Side-chain edits to a minibinder against the hydrogenase maturation peptidase HycI

The site on HycI, from an unclassified Candidatus Omnitrophota bacterium, mixes hydrophobic helical surface with acidic side chains and accessible backbone. A binder must cover the nonpolar part while satisfying the polar groups around it. All structures and binding effects here are computed, and only experiments could confirm them.

Target sequence: MNDGLKDDIRNKLKGIVAVIGVGNIMRGDDGCGPKLIESLKKKRPKANLFDCGTVPENYIFPILTTSCDTVILVDAADFGMKPGSVKVFSLNEVSGAGISTHNFSLRLFTDLLMTGKDNLNIFVVSIQPKTVRLGESLSEEVRSSLDALTDIFAESLA

Starting binder, 63 residues: MIELPFDDDVSPEDQAAFYQFLDSLARKGQTFSGLSEEQREHLRRQFGEDLTDELVDAAVRER

Helix 1 of the binder sets F21 against target F61, L112, T115 and G116, while its S24, R27 and K28 meet the target stretch from M114 to D118. Helix 2 lies along target E57, F61, L108 and L112. Edits always refer to the binder. Each design is compared with the reference, the best design so far, initially the starting binder.

S24L/R27H makes predicted binding much weaker, and no reliable complex is modelled. In the reference, S24 hydrogen-bonds to the target G116 backbone and R27 forms a salt bridge with target D118. Leucine has no side-chain donor and histidine is mostly uncharged, so both interactions are probably lost.

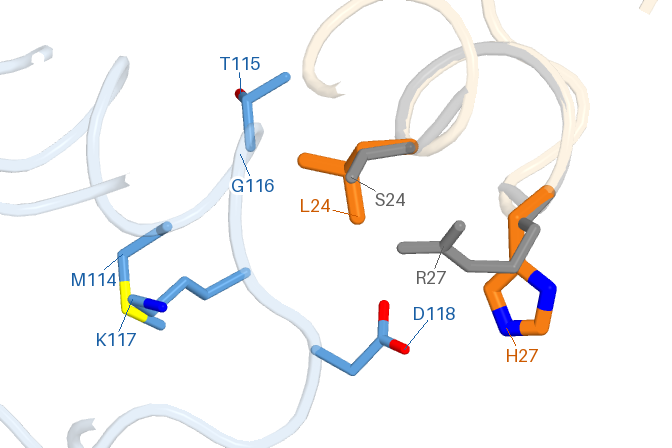
S24L/R27H overlaid on the earlier pose near target M114 to D118, with old side chains gray, new ones orange and target residues blue. The close-ups each come from a single predicted structure, whose polar contacts are dashed; some don't hold up in repeat predictions, and the text doesn't count them.

The F21W/K28E variant is predicted to be a much weaker binder, with no dependable placement. Tryptophan may crowd the hydrophobic space that F21 fills, and glutamate cannot donate the hydrogen bonds that K28 makes to the backbone of target M114, T115 and K117.

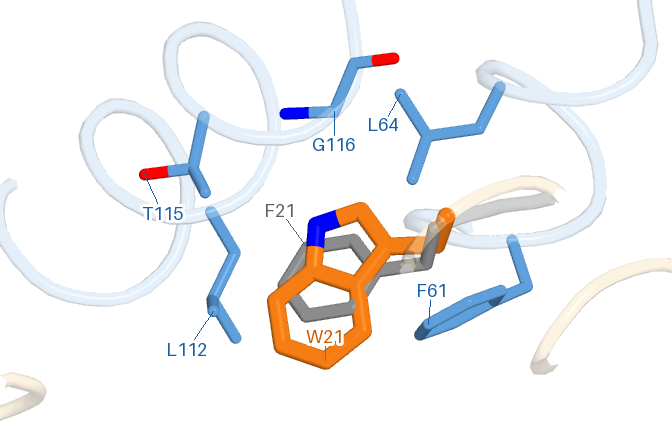
F21W overlaid on the earlier pose, with target F61, L64, L112, T115 and G116.

The computed effect of A17V/L35K on binding is strongly detrimental, leaving the binding mode uncertain. A17 in helix 1 only grazes target F61 and T65, and loop residue L35 only grazes target T115. Such marginal contacts do not explain the loss.

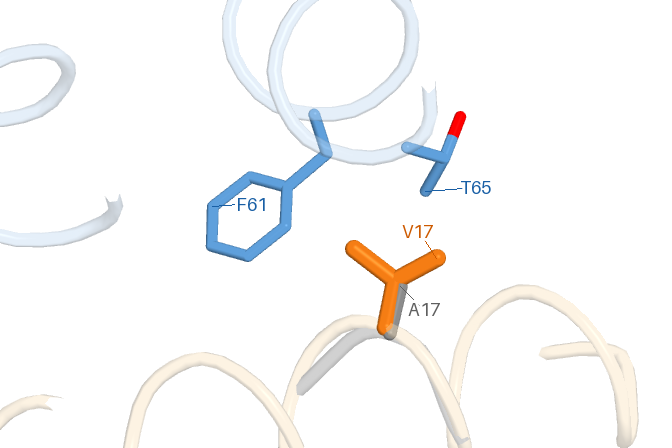
A17V overlaid on the earlier pose, with target F61 and T65.

L35A/F47W is predicted to be highly detrimental to binding and yields no trustworthy complex. F47 in helix 2 rests against target F61, where a larger ring may fit poorly, although shortening L35 could also be responsible.

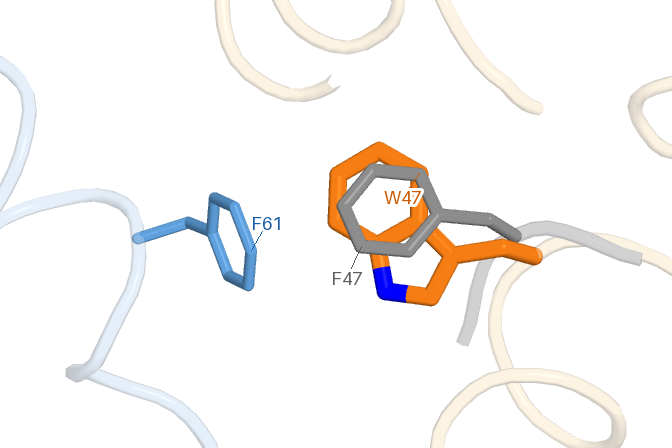
F47W overlaid on the earlier pose, with target F61.

The F21Y/S24Y variant's predicted affinity falls sharply, and the binder adopts a different pose. Y21 keeps target L112 and T115 and reaches L64, but gives up F61 and G116. Y24 retains the G116 hydrogen bond and spreads over target F61, L64 and T65, suggesting that the added bulk displaces helix 1.

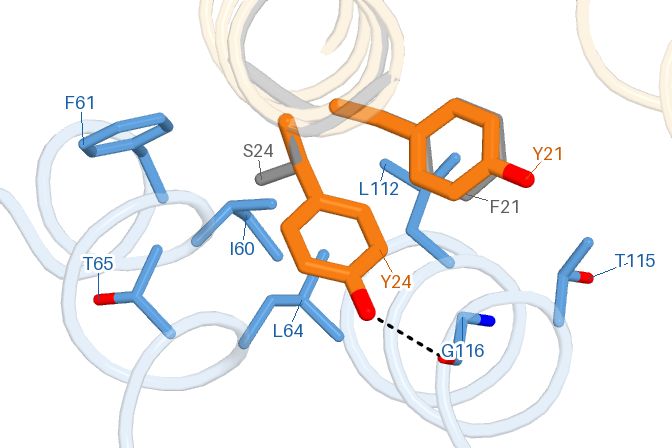
F21Y/S24Y with the old binder laid onto the new pose, near target F61, L64, T65, L112, T115 and G116.

Carrying S24N/H42F, the binder forms a modelled interaction that roughly matches that of the reference. Asparagine preserves the hydrogen bond to target G116. In helix 2, F42 keeps the histidine's contacts with target E57 and L108 and adds I60 and L112, without net benefit, so the reference stands.

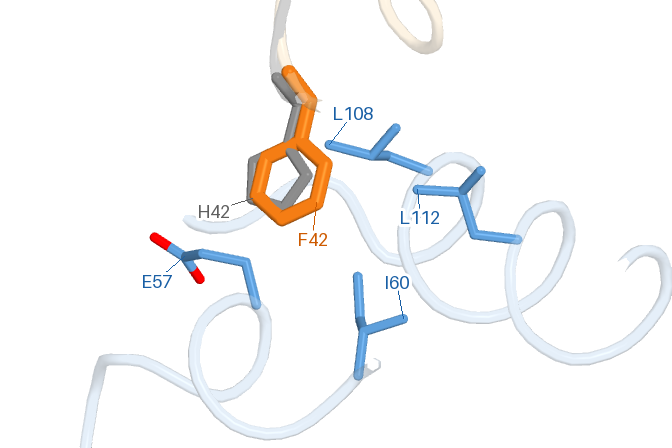
H42F with target E57, I60, L108 and L112.

L25M/E49Q makes predicted binding stronger, and this design becomes the reference. M25 in helix 1 contacts target T115 as leucine did, and loop position 49 has no lasting target contact before or after. Elsewhere, binder F21 gains target L64, L43 gains L112, and H42 hydrogen-bonds to the E57 backbone. The helices may seat better, but neither edit can be credited alone.

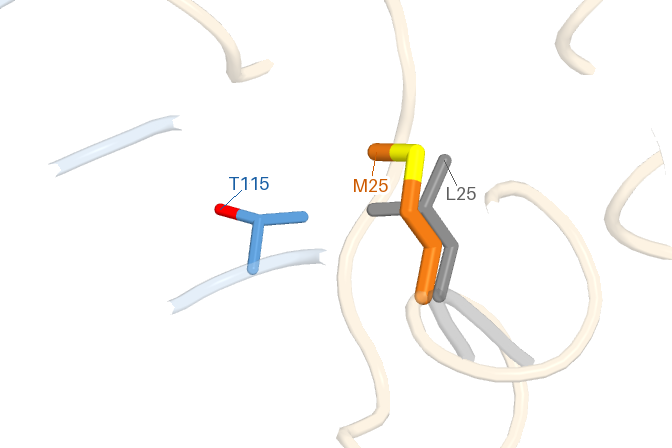
L25M with target T115.

The F21Y/S24H variant is predicted to be a weaker binder than the reference. Y21 trades nonpolar contact with target L112 for a hydrogen bond to its backbone, while H24 keeps the G116 bond. Binder Q39 gains target D111 and T115, and Q46 gains F61, but K28 loses its bond to the K117 backbone. The new contacts apparently do not compensate.

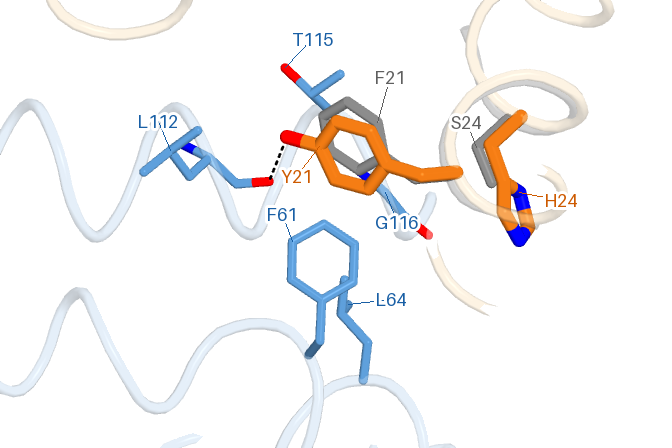
F21Y/S24H with target F61, L64, L112, T115 and G116.

The computed effect of F21V/E38L is strongly detrimental, and no credible pose emerges. Valine is probably too short to bridge target F61 and L112 as F21 does. The design also removes the charge from E38, which lies against target L108 in helix 2 of the binder.

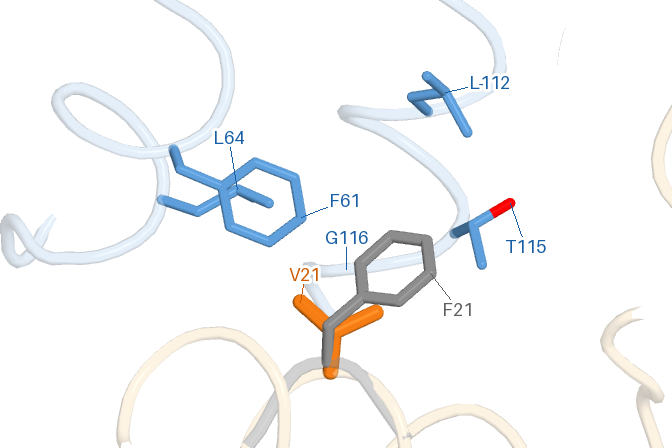
F21V overlaid on the earlier pose, with target F61, L64, L112, T115 and G116.

D14R/Q39A is predicted to be beneficial for binding, and both edits join the reference. Q39 in helix 2 touched target L108 and L112 and hydrogen-bonded to D111; alanine keeps only L112, while binder Q46 gains a hydrogen bond to target N58. Position 14 in helix 1 makes no steady contact with either side chain. A smaller residue at 39 may let helix 2 settle, or the charge reversal may help.

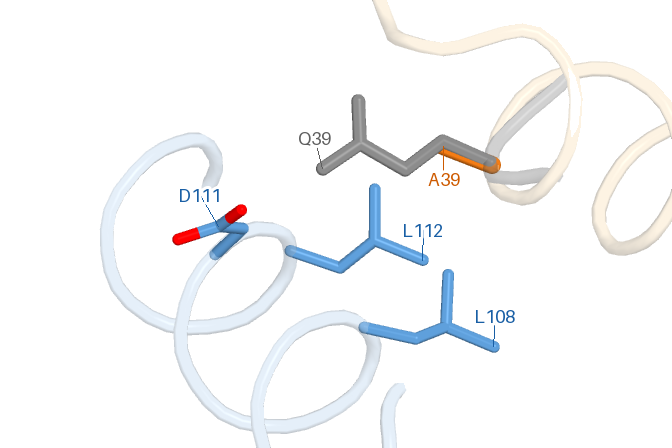
Q39A with target L108, D111 and L112.

The A39R/Q46I variant's predicted affinity drops steeply, and its placement is unreliable. Arginine puts a long, charged chain where alanine meets target L112, and isoleucine cannot reproduce the hydrogen bond from Q46 to target N58.

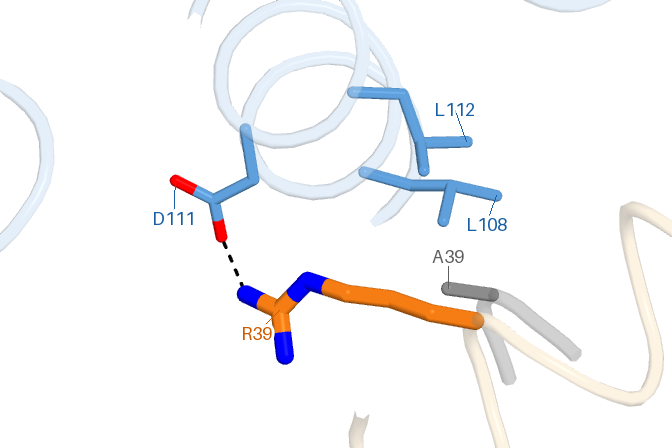
A39R with target L108, D111 and L112.

Carrying K28M/F47M, the binder forms a far weaker modelled interaction, with no well-defined pose. In the reference, K28 bonds to the backbone at the end of a target helix and also pairs with target D118. Methionine can do neither, and at position 47 it replaces the ring against target F61.

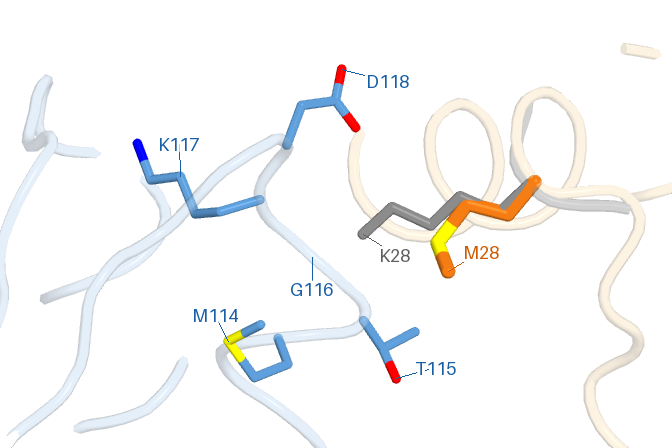
K28M overlaid on the earlier pose, with target M114 to D118.

Q30E/F47Y makes predicted binding much weaker. Loop position 30 still only brushes target T115, and Y47 still meets target F61, so the contacts do not explain the result. The added charge or a poorly solvated hydroxyl may be costly.

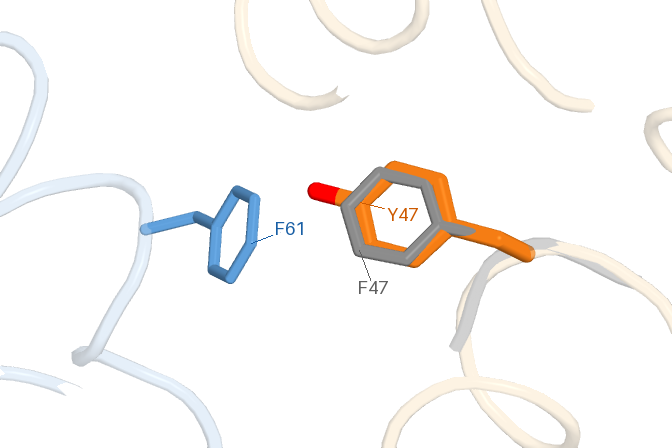
F47Y with target F61.

The S24N/Q30L variant is predicted to bind about as well as the reference, which is retained. Asparagine again keeps the backbone hydrogen bond to target G116, and leucine stays at the fringe of target T115, as glutamine did.

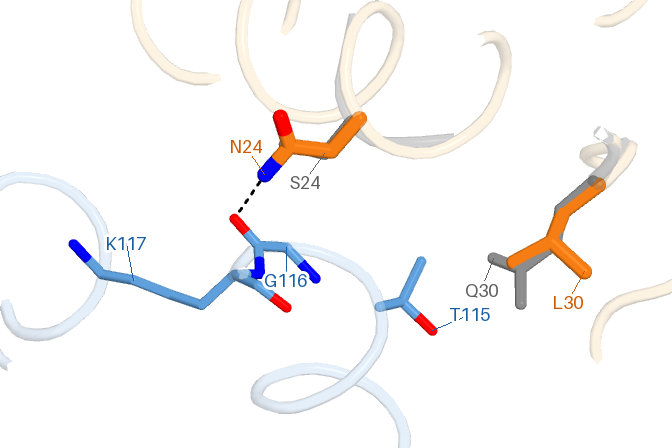
S24N/Q30L with target T115, G116 and K117.

The computed effect of R27Y/F47M is strongly detrimental. Y27 touches target D118 but cannot form the salt bridge, and M47 meets target F61 without a ring. Binder A17 gains contact with F61, while E38 loses the hydrogen bond that it makes to target S105 in the reference. The lost polar interactions plausibly contribute.

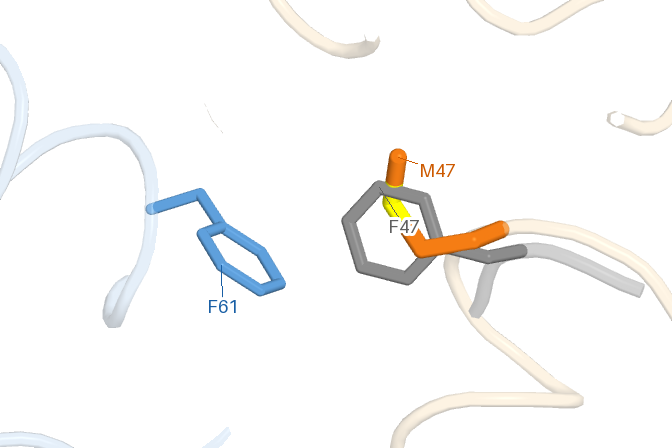
F47M with target F61.

F18I/E38L is predicted to be highly detrimental to binding. I18 in helix 1 still contacts target F61, and L38 keeps L108 but cannot hydrogen-bond to S105. Binder R14 moves onto target F61 and P62, while F21 loses L64 and A39 loses L112, which suggests a less well seated hydrophobic core.

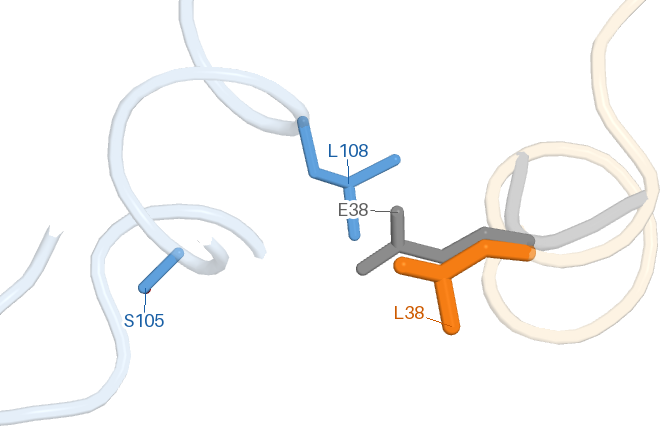
E38L with target S105 and L108.

The A39E/L43G variant's predicted affinity decreases greatly, and no convincing complex forms. Glutamate brings a negative charge near target D111 and hydrophobic L112. Glycine removes the side chain that spans target F61 and L112, and may also destabilize helix 2.

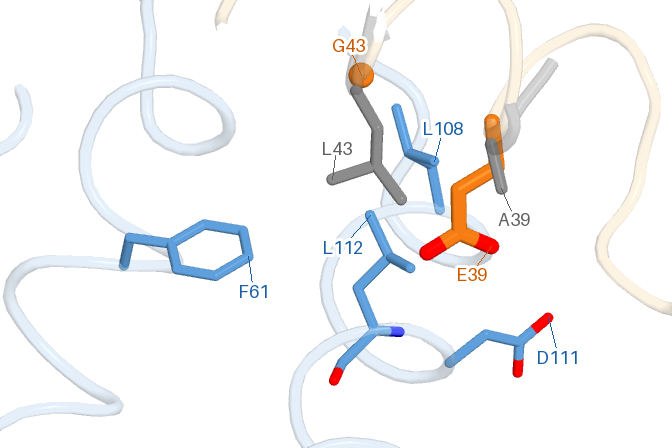
A39E/L43G overlaid on the earlier pose, with target F61, L108, D111 and L112.

Carrying F21H/K28N, the binder forms a much weaker modelled interaction of uncertain geometry. Histidine places a polar ring in the hydrophobic patch that F21 covers. Asparagine is uncharged and probably too short to replace lysine at the target backbone and D118.

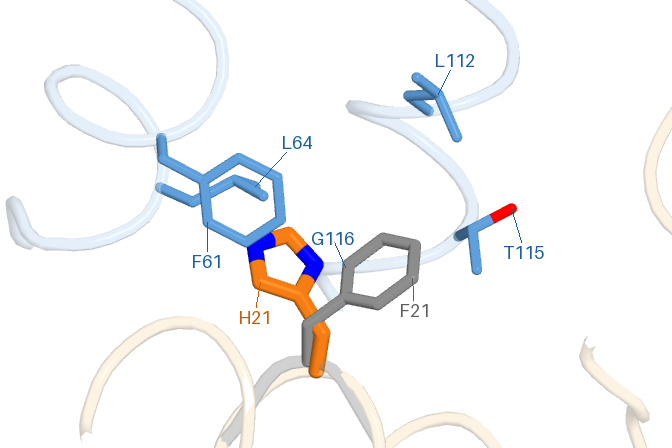
F21H overlaid on the earlier pose, with target F61, L64, L112, T115 and G116.

Q30Y/H42F makes predicted binding little different, and the reference stays. Y30 lies more fully against target T115, and F42 adds target I60 and L112 but gives up the bond to the E57 backbone. Binder F18 loses target F61, and A39 and L43 lose L112, so gains and losses appear to cancel.

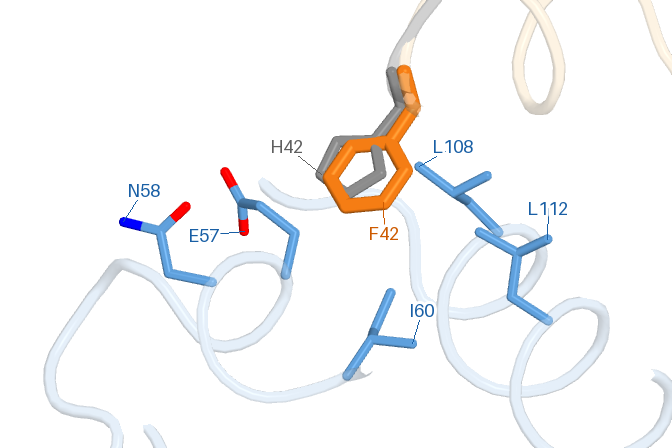
H42F with target E57, N58, I60, L108 and L112.

The best design carries D14R/L25M/Q39A/E49Q. It is predicted to bind far better than the starting binder, and its interface is modelled with confidence.

Final binder: MIELPFDDDVSPERQAAFYQFLDSMARKGQTFSGLSEEAREHLRRQFGQDLTDELVDAAVRER

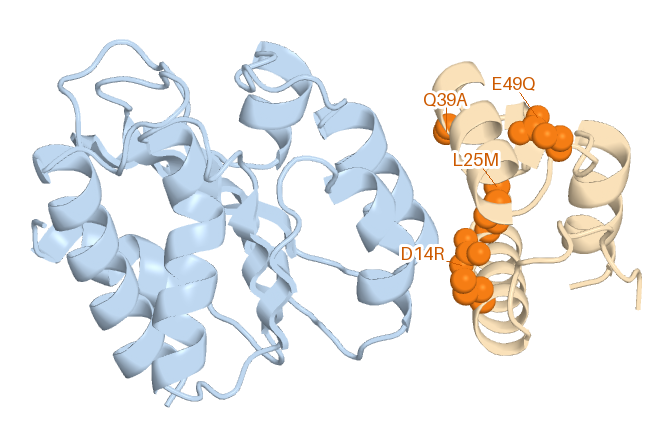
The final complex, with the target pale blue, the binder pale orange and side chains that differ from the start as orange spheres.

Because every design changes a pair of residues, preferences at single positions are inferences. The predictions favor a hydrophobic core of binder F18, F21, L43 and F47 around target F61, with F21 and L43 also covering L112. Every design that replaces F21 or F47 fares worse, even with another aromatic residue. Methionine at 25, against target T115, and alanine at 39, against L112, belong to the favored pairs.

Around this core, the predictions favor polar partners: lysine at 28 for the backbone of target M114, T115 and K117, arginine at 27 for D118, and serine or asparagine at 24 for the G116 backbone. Binder E38 and Q46 supply hydrogen bonds to target S105 and N58. Position 42 accepts histidine or phenylalanine, and position 30 tolerates leucine or tyrosine. The changes to avoid are resizing or adding polarity to the core phenylalanines, removing the positive charges at 27 and 28, placing a bulky residue at 24 or a charged one at 39, and making the polar rim of helix 2 hydrophobic at 38 or 46.